Substitutions in a helical minibinder against an H-NS family protein

A binder to this site on the gammaproteobacterial H-NS histone family protein has to cover nonpolar side chains interspersed with charged ones, along a helical stretch and on a loop. All structures and outcomes below were predicted computationally, and none has been tested experimentally.

Target sequence: MSDNFSHLALHELADLVEKAEKALADKKKSERKNIINQIKELADSIGVTITITEGGKPASSRKGSKVAAKYKNPQNPQQTWTGRGVKPRWLAELLNQGNHLDHFKI

Starting binder sequence: SPEEDIALLKTLKARLGRATNEIAAMADRLEARLDEEEEESEETRAQRREFADLVAEVDFLVPVHEAMERQIRRMERALRRARAQ

Backbone model:
């Protein structure tokens, strides 16, 4: 089982991770462009001319609503999760102990 | 060596987990903005398509991350058994 798996499987996984990281970089670039366009549209609507330097700080990226957590550790309220992505370590450990996910839903 | 393979797989899992969670955070932020919008526009429709793409990417990557975790655990158990002999 293990003899012909090690190098090909690990190389394929490394390629997958690299592709995921590249996709993330592309999506971040797209998100930044959309935010800049929205700022320009708002500025145009109020008659203000703005200049946004590409590569500058994304100081105005805080528009819109805060993202609410869906799950919380009742033993440690700072440990929360929105429900998307990989499960945080605190939640994975609690689920392994036999707890149900619904127990932690806010 | 099996020790080196485990270490590499743990590194790849950590990188994938970070990338997956950043994409998930992008989806969460976009969802929150879309929930604030009541009027449909070309921009809103484009943002809904982007949201669907982000969610699909997360849904693809999470199971890969979980499979890597299971594989690491299997390799670690096998190594412990070999050492105990």
């Amino acid at each position: 089982m293990s003899d012909n798996f090690s190098h090909l499987a690990l190389h394929e996984l490394a390629d997958l991770v690299e592709k995921a990281e590249k996709a993330l970089a592309d999506k971040k670039k797209s998100e930044r462009k959309n935010i800049i366009n929205q700022i320009k549209e708002l500025a145009d609507s109020i008659g203000v001319t703005i200049t946004i330097t590409e590569g500058g700080k994304p100081a105005s990226s805080r528009k819109g609503s805060k993202v609410a957590a869906k799950y919380k550790n009742p033993q440690n309220p700072q440990q929360t999760w929105t429900g998307r992505g990989v499960k945080p370590r605190w939640l994975a450990e609690l689920l392994n102990q036999g707890n149900h996910l619904d127990h932690f839903k806010i | 060596s099996p020790e080196e393979d485990i270490a590499l797989l743990k590194t790849l899992k950590a990188r994938l987990g970070r990338a997956t969670n950043e994409i998930a955070a992008m989806a969460d932020r976009l969802e929150a903005r879309l929930d604030e919008e009541e009027e449909e526009s070309e921009e809103t429709r484009a943002q809904r398509r982007e949201f669907a793409d982000l969610v699909a990417e997360v849904d693809f990557l999470v199971p890969v991350h979980e499979a890597m975790e299971r594989q690491i655990r299997r390799m670690e158990r096998a190594l412990r058994r070999a050492r105990a002999q």

The 85-residue binder met the target with two helices and served as the first template. Each variant was built on and compared with the template, meaning the best design so far. Substitutions always refer to binder residues.

G17->A with F51->L was predicted to be tolerated, and the template stayed unchanged. The added methyl group at position 17 rested on target V86, which glycine had only grazed. However, leucine lost the phenylalanine's contact with target R84, and binder L8 left target L10, so gains and losses may have cancelled.

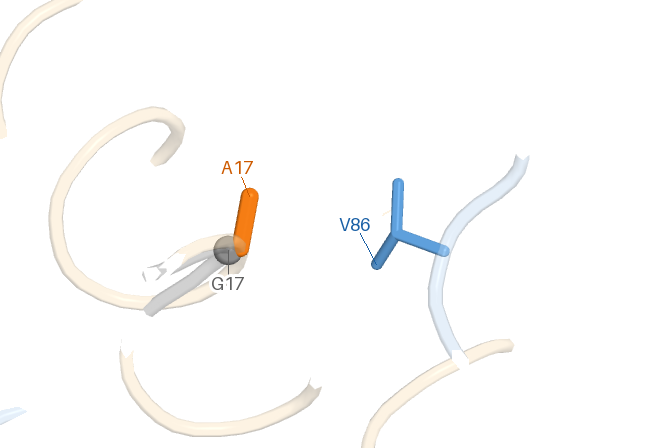
G17->A beside target V86, with the old side chain in gray, the new in orange and target residues in blue. The close-ups each come from a single predicted structure, whose polar contacts are dashed; the text counts only contacts that most of the models share.

A27->N with D28->W was expected to reduce affinity sharply. Binder D28, in the first helix, had lain against target V67, hydrogen-bonded to T82 and formed a salt bridge with R84. The variant could not be placed reliably, but an indole cannot make that bridge and may have crowded the site.

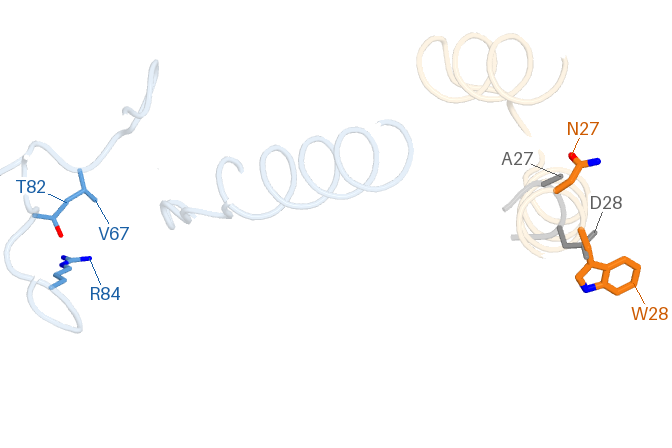
D28->W and A27->N with target V67, T82 and R84.

Combining R15->H, T20->Y and E50->Y was predicted to be severely damaging. Binder R15 had covered target V17 and paired with E21, while binder T20 touched target V86. No dependable binding mode emerged. The shorter, mostly neutral histidine probably forfeited the ion pair, and tyrosine may have been too large at position 20.

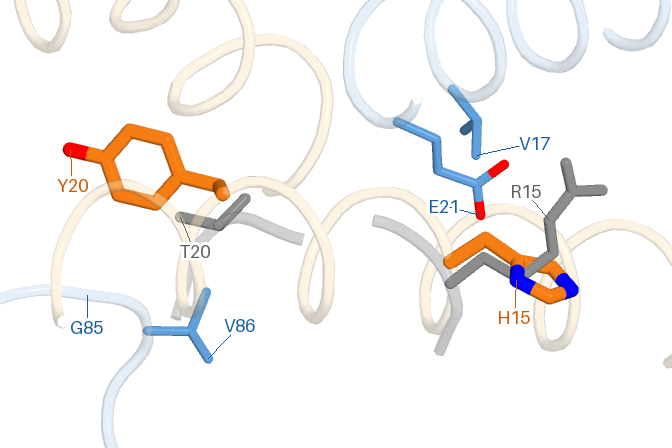
R15->H and T20->Y, overlaid on the template's pose, with target V17, E21, G85 and V86.

The variant carrying A27->L, E57->F and H65->L was expected to be a much weaker binder. In the template, binder H65 had leaned on target V86, whereas the other two positions made little or no contact. The new arrangement was uncertain, and the old contacts did not explain so large a loss.

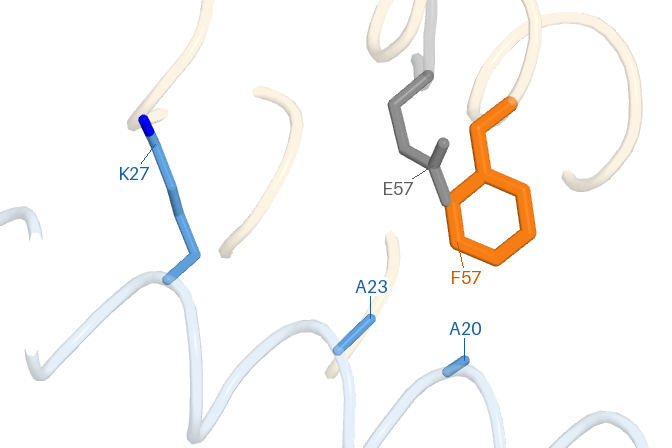
E57->F with target A20, A23 and K27.

G17->F, D28->Y and E36->N together were predicted to be damaging. Aromatic rings replaced a glycine close to target V86 and the aspartate that had engaged target T82 and R84. Crowding at either position was plausible, although the complex was too uncertain to show it.

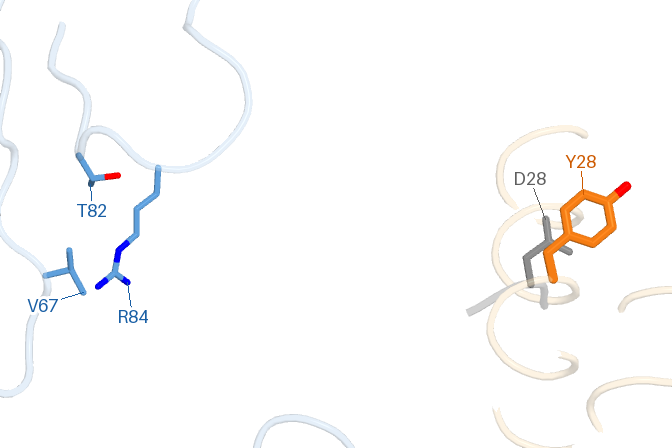
D28->Y with target V67, T82 and R84.

L8->F with N21->W was expected to reduce affinity. In the first helix, binder L8 had touched target L10, and binder N21 had hydrogen-bonded to the backbone of target V86. Larger rings could have disturbed either contact, but without a reliable placement their effects could not be separated.

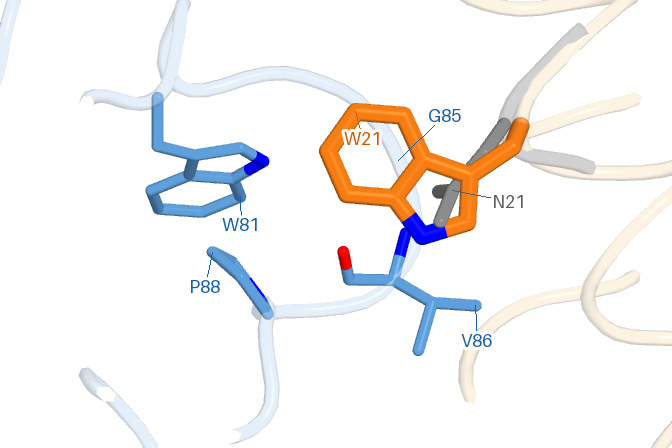
N21->W with target W81, G85, V86 and P88.

R15->K, E50->P and E66->D were expected to give a weaker binder. Binder R15 and E66 had formed salt bridges with target E21 and K87, respectively, and their replacements kept the charges with less reach. Proline may also have distorted the second helix. The new contacts remained unresolved.

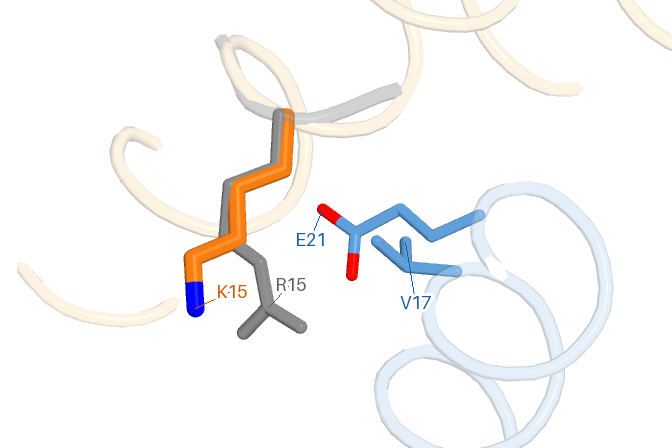
R15->K, overlaid on the template's pose, with target V17 and E21.

T20->V, I23->V and R33->V left predicted affinity about the same and were not adopted. Binder V20 still met target V86, and binder V23 still met target L24, suggesting that small branched side chains sufficed. Position 33 stayed peripheral, while binder F60 lost its contact with target L16.

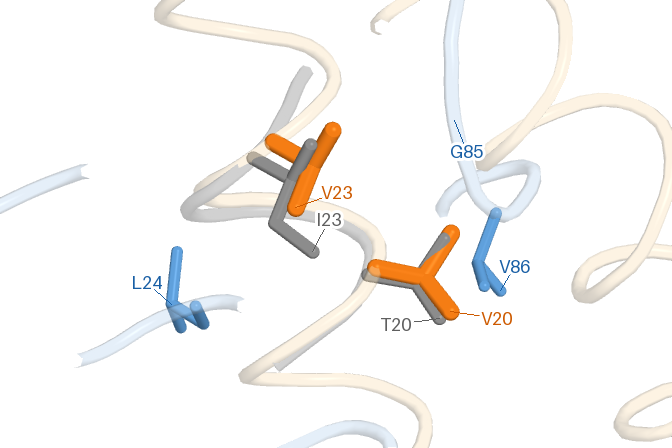
T20->V and I23->V with target L24, G85 and V86.

M26->W, D28->F and R33->Y were predicted to be highly damaging. Binder M26 had lain along target K27 and E31, and the variant had no well-defined position on the target. Three new aromatic side chains may have overfilled this side of the first helix, with phenylalanine also removing the aspartate's polar bonds.

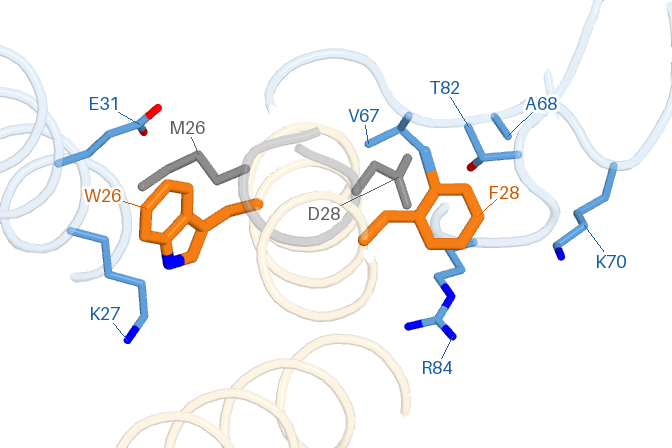
D28->F and M26->W with target K27, E31, V67, T82 and R84.

With G17->L, N21->R and D28->E, affinity was expected to fall. All three enlarged residues near the target loop bearing R84 and V86. The resulting geometry was unclear, but keeping a negative charge at position 28 did not protect this combination, possibly because space was limited.

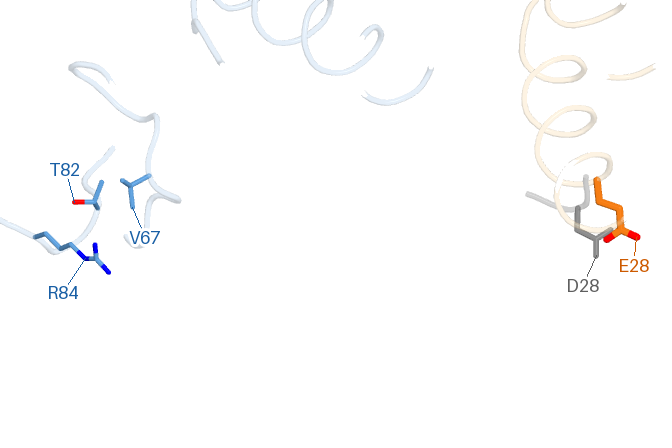
D28->E with target V67, T82 and R84.

D5->N with F51->K was predicted to be damaging. Binder D5 had contacted target L10, and binder F51 had rested on target R84. Since leucine was tolerated at position 51, repulsion between lysine and that arginine seemed likelier than a need for the ring. However, no trustworthy complex was obtained, and D5->N may have contributed.

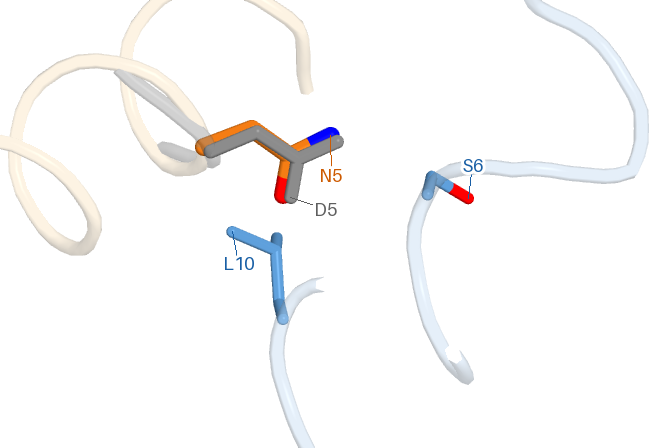
D5->N, overlaid on the template's pose, with target S6 and L10.

A19->L, N21->L and I23->A were expected to weaken binding. Leucine added bulk where binder A19 had skimmed target A20, E21 and L24, while alanine shortened the reach of position 23 toward target L24. Position 21 also lost its amide. A poorer fit was plausible, though the variant's orientation was undetermined.

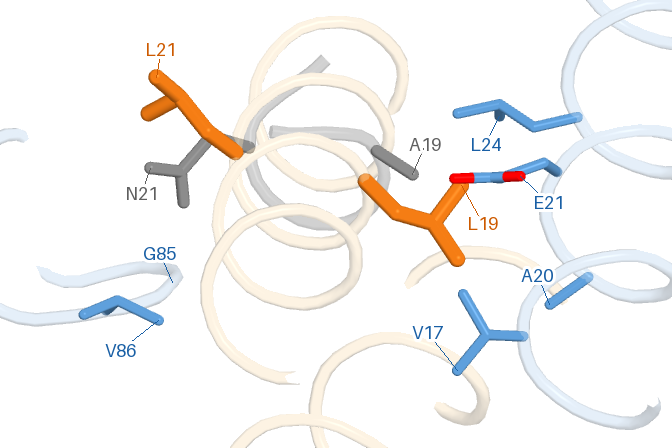
A19->L and N21->L with target V17, A20, E21, L24, G85 and V86.

E43->R with L61->F was expected to enhance affinity, and this variant became the template. In the second helix, binder E43 had lacked a stable partner, whereas arginine formed a salt bridge with target E41. Phenylalanine kept the leucine's contact with target A20 and extended to K19. Binder F60 and P63 also reached target F5, and binder A19 settled on target A20, although binder L8 left target L10. Both charge pairing and broader nonpolar coverage may have helped.

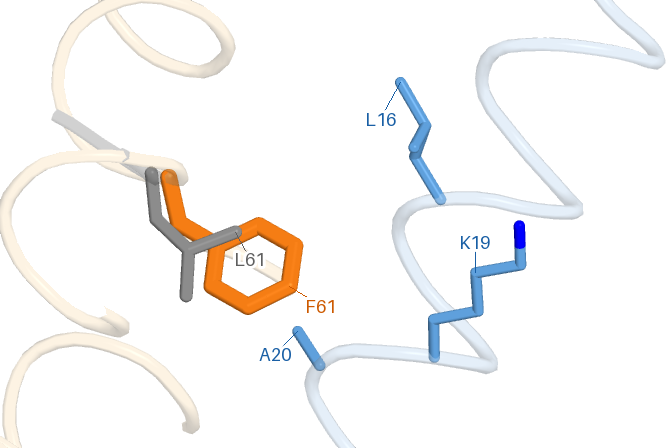
L61->F with target L16, K19 and A20.

N21->W, D28->N and Q71->R were predicted to be advantageous, and all were carried forward. Binder Q71 had only brushed target S6, but arginine hydrogen-bonded to the backbone of target S6 and L8. Binder W21 made no persistent contact, and binder N28 barely reached the aspartate's former partners. Binder T20 and E66 also disengaged from target V86 and K87. The new backbone bonds may have outweighed these losses. Neither N21 nor D28 of the binder was therefore indispensable, and the earlier setbacks at position 28 were more consistent with excess size than with lost charge.

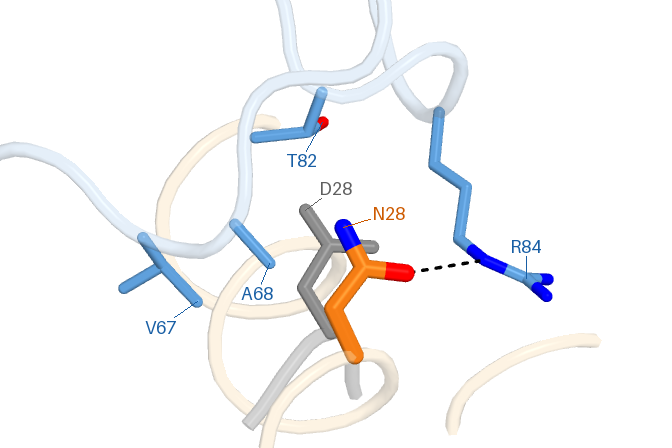
D28->N with target V67, A68, T82 and R84.

R43->A with E50->Y was predicted to be tolerated, so the template was retained. Alanine gave up the salt bridge to target E41, and tyrosine, at a previously unengaged position, only grazed target K27. Binder M26 lost target K28, but binder I23 gained contact with target K27 and binder E57 formed a salt bridge to it, perhaps in compensation.

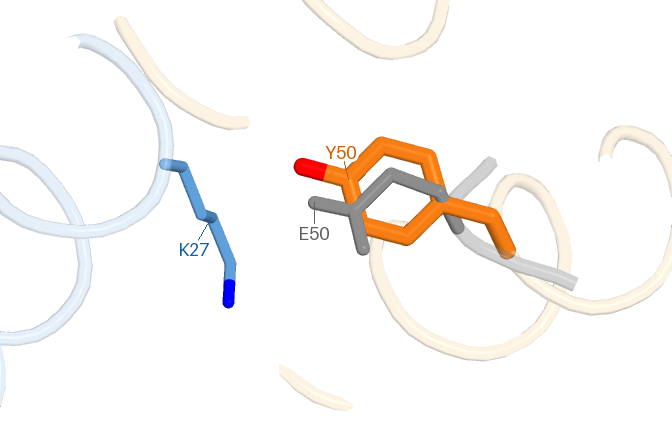
E50->Y with target K27.

The variant with M26->I, E31->Q and H65->Y was expected to be a stronger binder and replaced the template. Isoleucine preserved the methionine's contacts with target K27, K28 and E31, while glutamine gave up a salt bridge to target R84. Binder H65 had by then lost steady contact, but tyrosine hydrogen-bonded to target R89, against which binder W21 now lay. Binder A19 and I23 also gained target L24 and A23, respectively. Aromatic side chains suit arginine's flat, charged end, which may have helped, although no substitution was tested alone.

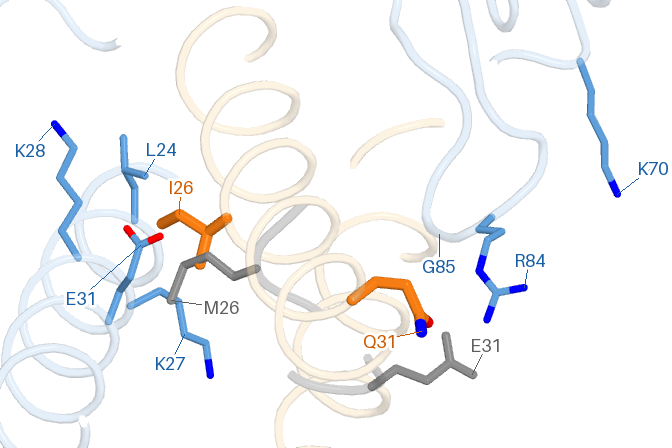
M26->I and E31->Q with target L24, K27, K28, E31, R84 and G85.

That variant was the best overall and was expected to be a much stronger binder than the starting design. It carried N21->W, M26->I, D28->N, E31->Q, E43->R, L61->F, H65->Y and Q71->R.

Final binder sequence: SPEEDIALLKTLKARLGRATWEIAAIANRLQARLDEEEEESERTRAQRREFADLVAEVDFFVPVYEAMERRIRRMERALRRARAQ

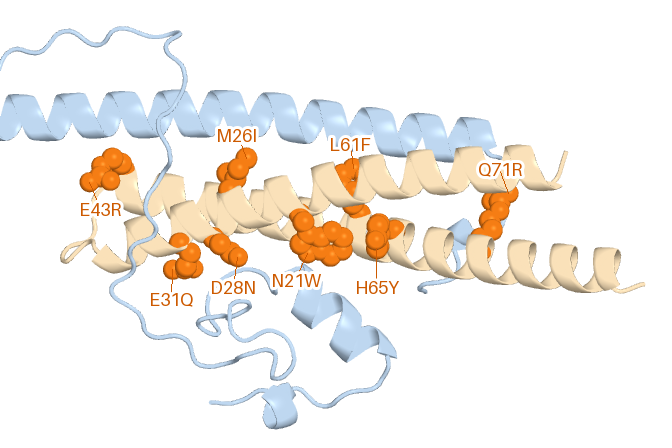
The final complex, with the target in pale blue, the binder in pale orange and side chains changed from the start as orange spheres.

Overall, the predictions favored continuous nonpolar coverage of the target from F5 to L24, supplied by binder L8, L9, L12, A19, I23, F60, F61, V64 and M68. Complementary charges lay alongside and beyond it, with binder R15, E22 and R29 pairing with target E21, K28 and E31, respectively. The bridge from binder R43 to target E41 appeared replaceable. The favored design also offered an arginine at position 71 to the target backbone, aromatic side chains at positions 21 and 65 to target R89, and a compact polar residue at position 28 to the backbone of target V86. The predictions disfavored combinations that enlarged binder positions 27 or 28, put bulky residues at 17, replaced R15, placed lysine at 51 or introduced proline into the second helix. Because substitutions always came in groups, each of these positional preferences remained an inference.